The target is a DUF2188 domain-containing protein, or possibly one domain of it: MKKKLDDVWTVVYKDHDEEPMAFSYYSKTDAEIAKQTIEKSNGTQLVNEKEEVVGHIHLDWVYLIQGRLIKTD

The starting binder was a nanobody of 124 residues: QVQLQESGGGLVQAGGSLRLSCAASGRTFSIFAMGWFRQAPGKEREFVAAILVGFRKSYDADSVKGRFAISRDNAKNTVYLQMNSLKPEDTAVYYCAATDGARLSYSEEEYDYWGQGTQVTVSS

Predicted starting complex, target first:
């Protein structure tokens, strides 16, 4: 029996100040957890040990996309 | 369910460089941030640097700014600490730490997972 190994689940997202990022998982459940982790970070202020704000996370968008891995040589 | 393994420690002369690695395994997709702490003999463990997993955002303690750089290999679930211009006062056990919380913090209480530590010794 052949497993359907070509399907992947990709979390693609854009932080306001960064280029888009993507991570792919064979497990939809793992991808859903990763997406939630990314979403949970929205609005987080990054502070240093002096409690100075040194950055923040502002998500423009986050998507979970079903894709297919194409095998090549 | 996250395991962290440090490597790359050792003996180095002052002014030298060393690169520490921390490999994460297990349920790594939930990790929000990874970082480095260090503990010198007779001192409390102190924050060195941290990076947000999944973002290109990081910060370092003032004591290492300009000399150390934290980075991440997106393909390997591995975080690196590049340590340049090393001084004898950088001698310590270096610990990798990770959190699945929603806040990047300099405080060790915010980190849920810890490695065993790797010794860095800087001779004069």
């Amino acid at each position: 029996m052949k497993k359907k190994l070509d399907d992947v689940w990709t979390v693609v997202y854009k932080d306001h100040d960064e280029e888009p990022m993507a991570f792919s998982y064979y497990s939809k459940t793992d991808a859903e957890i990763a997406k939630q982790t990314i979403e949970k970070s929205n609005g987080t202020q990054l502070v240093n040990e002096k409690e100075e704000v040194v950055g923040h996370i502002h998500l423009d968008w986050v998507y979970l996309i079903q894709g297919r891995l194409i095998k090549t040589d | 369910q996250v395991q962290l393994q440090e490597s790359g420690g050792g003996l180095v002369q002052a002014g030298g460089s060393l690169r520490l690695s921390c490999a994460a395994s297990g349920r790594t997709f939930s990790i929000f941030a990874m970082g480095w702490f260090r503990q010198a003999p007779g001192k409390e463990r102190e924050f060195v640097a941290a990076i947000l997993v999944g973002f290109r955002k990081s910060y370092d303690a003032d004591s290492v700014k300009g000399r150390f750089a934290i980075s991440r290999d997106n393909a390997k679930n591995t975080v690196y600490l590049q340590m340049n211009s090393l001084k004898p006062e950088d001698t310590a056990v270096y610990y990798c730490a990770a959190t699945d919380g929603a806040r990047l913090s300099y405080s060790e209480e915010e980190y849920d997972y810890w490695g065993q530590g790797t010794q860095v010794t800087v001779s004069s």

The site on the target spans a helix from Asp30 to Ser41, strand residues including Tyr13, Phe23, Leu46 and Ile57, and a charged loop from Asn48 to Glu51. The nanobody began with CDR1 against the helix, CDR2 mainly on the strands and CDR3 reaching toward the loop. Numbering is sequential along each chain, not by antibody convention.

All structures and binding effects here were computed, not measured. Each round modified the best design so far, called the template.

In round one, Phe55Ala/Lys57Arg was predicted to make the nanobody bind far worse. In CDR2, Phe55 had nestled among the target's Tyr13, Asp15, Ile38, Ser41, Ile57 and Leu59, while Lys57 formed a salt bridge with target Asp15. The variant could not be placed reliably. Losing the ring probably emptied a greasy pocket, though the arginine may have contributed.

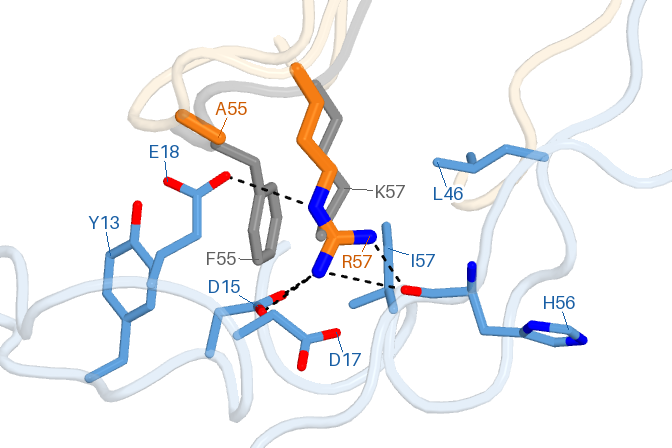
Phe55Ala/Lys57Arg near target Tyr13, Asp15 and Ile57, with old side chains gray, new ones orange and target residues blue. Dashes in these pictures mark polar contacts in a single prediction; the text counts only contacts that most of the models share.

Set against the template, Ser30Gly/Phe55Arg/Tyr106Phe came out inferior in predicted binding, and its position on the target was uncertain. Ser30 in CDR1 had only grazed the helix, whereas Tyr106 in CDR3 had hydrogen-bonded to target Glu51. Removing that hydroxyl and putting a charge in Phe55's largely nonpolar pocket were both plausible costs.

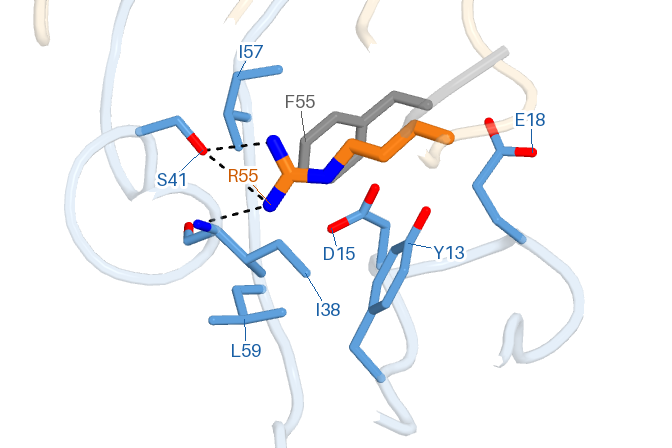
Phe55Arg near target Tyr13, Ile38, Ile57 and Leu59.

Ser30Val/Asp100Glu was modelled as an about equally effective binder and was not kept. Valine brushed target Ile33 and Thr37 just as serine had. In CDR3, Glu100 lost Asp100's backbone hydrogen bond to target Lys40, which appeared dispensable.

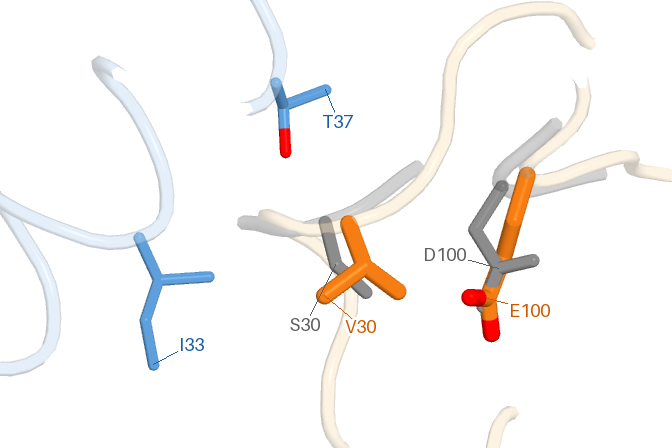
Ser30Val/Asp100Glu, with target Ile33 and Thr37.

The computed effect of Arg27Gln/Leu104Ile was also neutral. CDR1 gave up Arg27's faint contact with target Ile33, and in CDR3 isoleucine leaned on target Leu46 as leucine had, a like-for-like hydrophobic exchange.

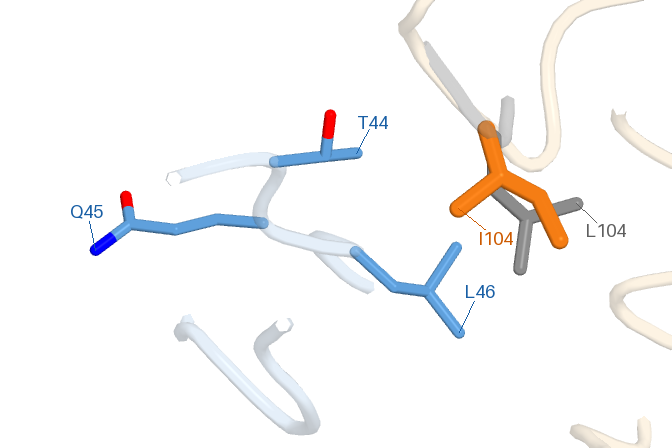
Leu104Ile beside target Thr44, Gln45 and Leu46.

With Phe55Trp/Arg56Phe introduced, binding was expected to weaken sharply, and no dependable arrangement of the complex emerged. Tryptophan may have been too bulky for Phe55's pocket. Neighboring Arg56, which had rested on target Met21 and made a backbone hydrogen bond to Glu18, changed too, so the cause remained open.

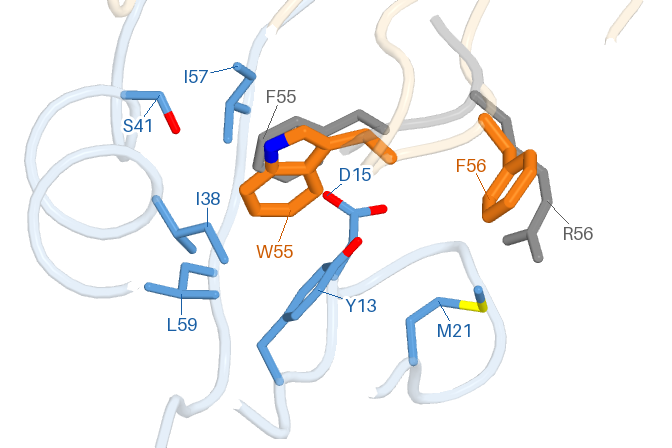
Phe55Trp/Arg56Phe near target Tyr13, Met21 and Ile57.

Adding Phe29Pro made predicted binding tighter. In CDR1, phenylalanine had touched the target's Asp30 and Ile33. Proline kept these, reached Tyr25 and Ala34, and gained a backbone hydrogen bond to Thr37. Its compact, rigid ring probably let the loop settle closer to the helix. This variant became the template.

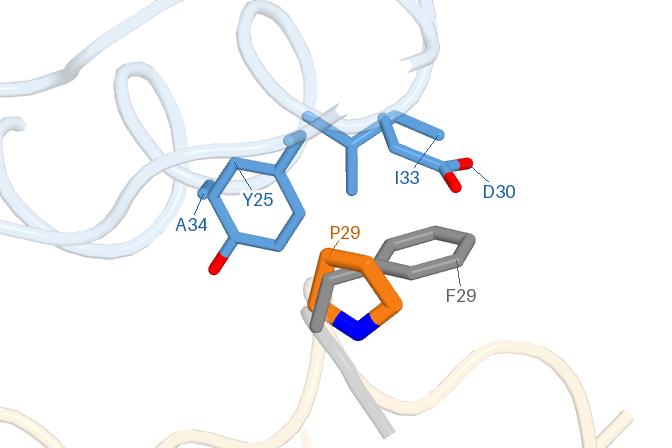
Phe29Pro against target Tyr25, Asp30, Ile33 and Ala34.

Tyr59Val left the nanobody binding much as before in the model. In the template, this CDR2 tyrosine lay on target Leu46 and Val54, while valine reached only Leu46. With other contacts shifting both ways, a ring seemed optional here. The template kept tyrosine.

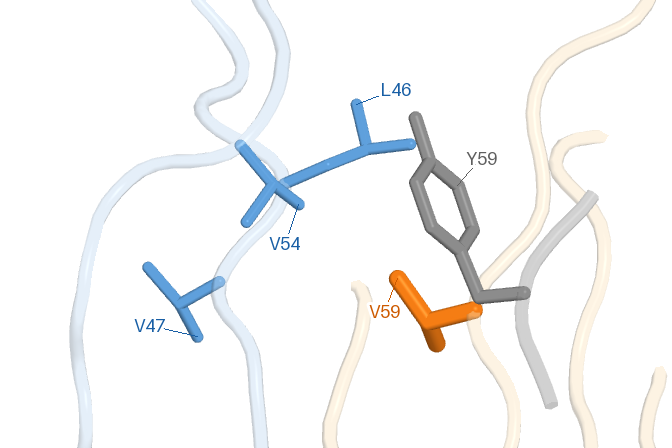
Tyr59Val near target Leu46, Val47 and Val54.

Compared with the template, Arg27Gly/Asp100Pro/Tyr106Phe was predicted to bind less well. The nanobody lost Arg27's packing on target Ile33 and Asp100's light touch on Lys40. Phe106 stayed against the charged loop but had no hydroxyl for target Glu51. That missing bond was one suspect, alongside the altered backbone flexibility that glycine and proline bring.

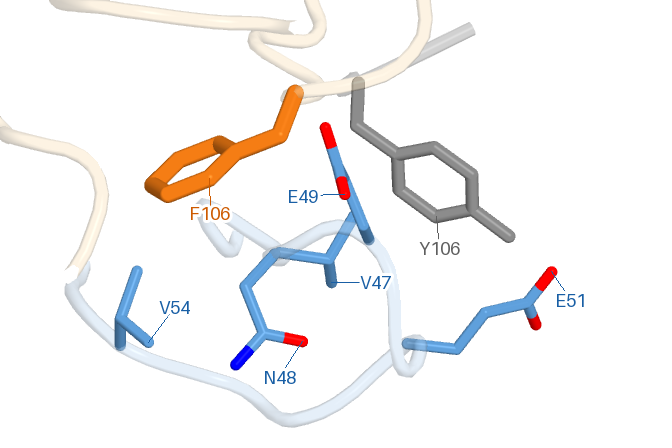
Tyr106Phe beside target Asn48, Glu49 and Glu51.

Phe32Leu/Gly54Tyr was a far stronger binder by prediction. In CDR2, Gly54 had offered only a backbone hydrogen bond to target Tyr13. Tyrosine preserved it and packed against Tyr13, Phe23, Ala34, Thr37 and Ile38, apparently filling a hydrophobic hollow between helix and strands. In CDR1, Leu32 kept target Ser41 but let go of Ile57. The new ring was the likelier source of the gain, though neither substitution was tested alone. Both entered the template.

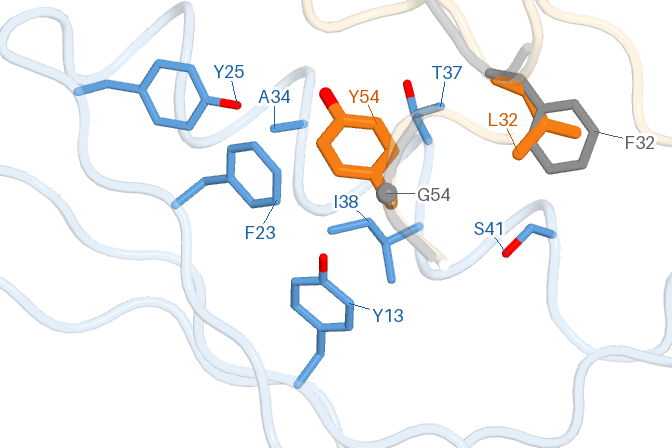
Gly54Tyr/Phe32Leu among target Tyr13, Phe23, Ala34, Thr37, Ile38 and Ser41.

The modelled effect of Tyr59Phe/Leu104Tyr/Ser107Arg was favorable. Phe59 retained the contacts with target Leu46 and Val54. Tyr104 merely skimmed Leu46 and Val47, giving up leucine's packing and its backbone bond to Val47. In CDR3, Arg107 formed a salt bridge with target Glu51 where serine had made no lasting contact. With mixed changes, no one substitution could claim the gain, and all three were carried forward.

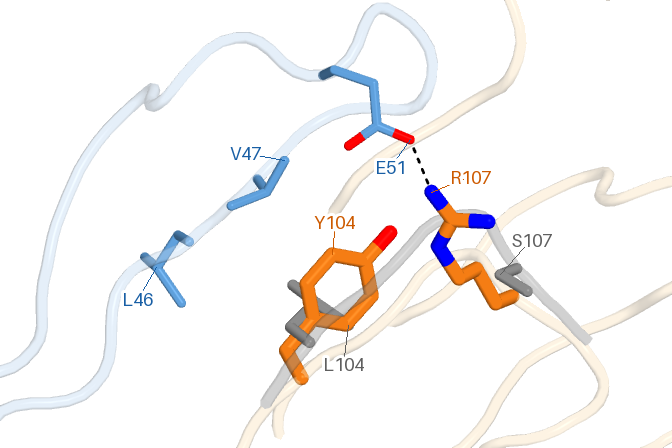
Leu104Tyr/Ser107Arg near target Leu46, Val47 and Glu51.

Introducing Phe59Leu/Gly101Phe/Tyr106Lys was expected to weaken binding. The nanobody's residue 59 moved from target Leu46 and Val54 to Val47 and Asn48, and Phe101 in CDR3 found no steady partner where glycine had grazed Lys40. Lys106 paired with target Glu51, but Arg107 lost its own bridge, and tyrosine's packing on Val47 and Asn48 went too. A complementary charge may not have made up for the ring.

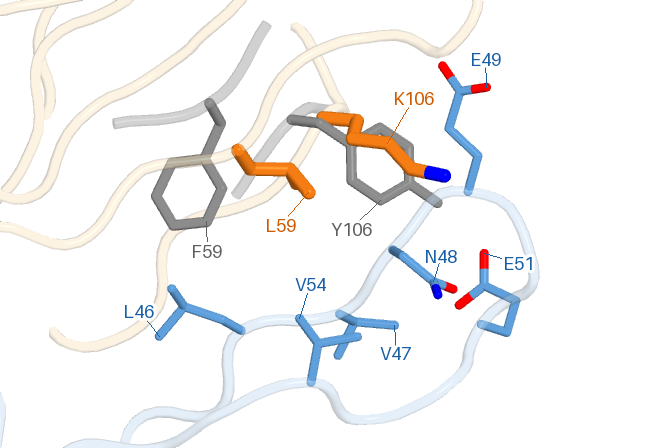
Tyr106Lys/Phe59Leu near target Leu46, Asn48, Glu49 and Glu51.

Adding Pro29Gly/Ala102Tyr also loosened predicted binding. Glycine kept the backbone bond to target Thr37 but shed proline's packing, suggesting that the bond alone was not enough. In CDR3, Tyr102 traded alanine's contact with target Lys40 for a backbone bond to Thr44. Elsewhere, the nanobody's Tyr54 lost a hydrogen bond it had been making to target Tyr25.

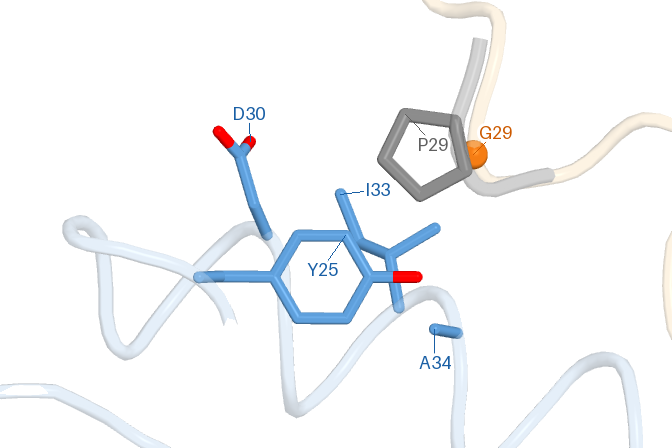
Pro29Gly beside target Tyr25, Asp30, Ile33 and Ala34.

Phe59Tyr/Asp100Glu/Tyr106Ser made the nanobody bind worse in the model. Tyr59 held target Leu46 but not Val54, and Glu100 kept the backbone bond to Lys40 that Asp100 had in this template. Ser106 packed and hydrogen-bonded at target Glu49 but no longer reached Val47, Asn48 or Glu51, making the shortened side chain a likely contributor.

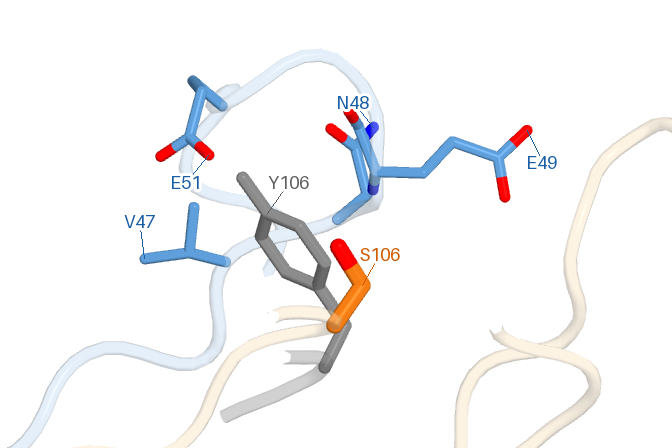
Tyr106Ser beside target Val47, Asn48, Glu49 and Glu51.

Set against the template, Arg107Asp was practically indistinguishable in computed binding. The charge reversal removed the salt bridge to target Glu51 and left no stable contact. That bridge was therefore probably worth little, and unlikely to explain the gain in round ten. Arginine stayed in the template.

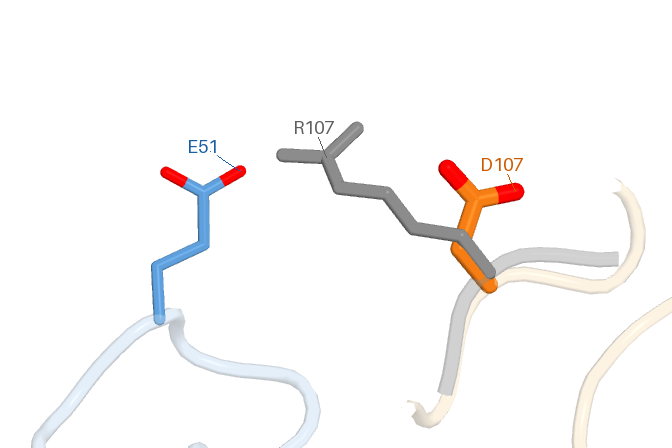
Arg107Asp near target Glu51.

Pro29Arg/Tyr54Lys/Ala102Gln was predicted to be a far weaker binder. Arg29 gained a salt bridge with target Asp30 but lost Tyr25, Ala34 and the bond to Thr37. Lys54 kept the backbone bond to target Tyr13 yet packed only on Ile38, while Gln102 shifted from Lys40 to Thr44. Flexible, charged side chains were probably poor replacements for rings on this mostly nonpolar surface.

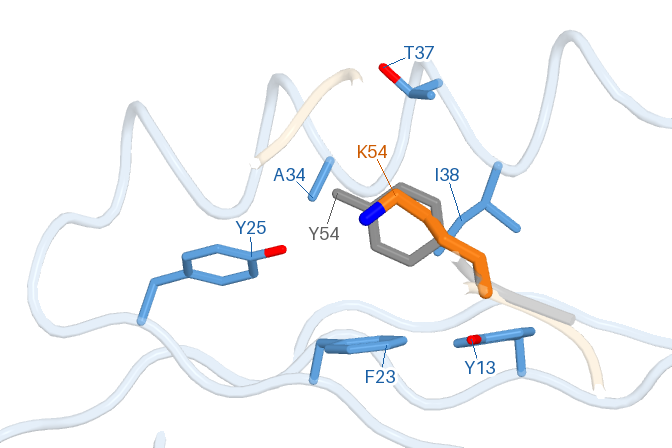
Tyr54Lys among target Tyr13, Phe23, Tyr25, Ala34, Thr37 and Ile38.

The predicted effect of Leu52Ile was unfavorable. In CDR2, leucine had only brushed target Leu46 and Ile57, and isoleucine packed more firmly on Leu46, so local contacts did not explain the decline. Branching nearer the backbone may have nudged the loop, since the nanobody's Lys57 lost its salt bridge with target Glu18.

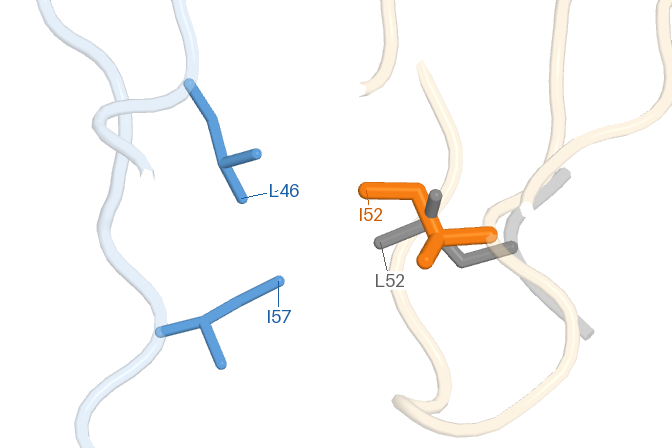
Leu52Ile near target Leu46 and Ile57.

The best design overall was the template from round ten, carrying Phe29Pro/Phe32Leu/Gly54Tyr/Tyr59Phe/Leu104Tyr/Ser107Arg. Its interface was modelled with confidence, and it was predicted to bind far better than the start.

Its sequence is: QVQLQESGGGLVQAGGSLRLSCAASGRTPSILAMGWFRQAPGKEREFVAAILVYFRKSFDADSVKGRFAISRDNAKNTVYLQMNSLKPEDTAVYYCAATDGARYSYREEEYDYWGQGTQVTVSS

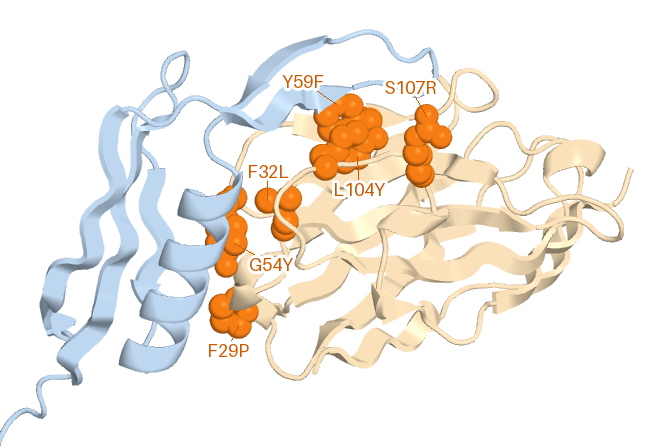
The whole final complex, with the target pale blue, the nanobody pale orange and side chains that differ from the start as orange spheres.

For this target, the predictions favor well-fitted rings at the heart of the interface: nanobody Pro29 against the helix, Tyr54 in the hollow by target Tyr13, Phe23 and Ile38, and Phe55 against target Tyr13, Ile57 and Leu59. At the charged loop they favor nanobody Tyr106, which both packs and hydrogen-bonds to target Glu51. Of these, only proline's benefit was isolated, and the rest is inferred from combined substitutions.

Nanobody positions 30, 59, 100, 104 and 107 tolerated some variation, while position 52 preferred leucine to isoleucine. The predictions argue against shrinking the key rings, putting charges in their place, enlarging Phe55 or counting on a peripheral salt bridge to make up for lost packing.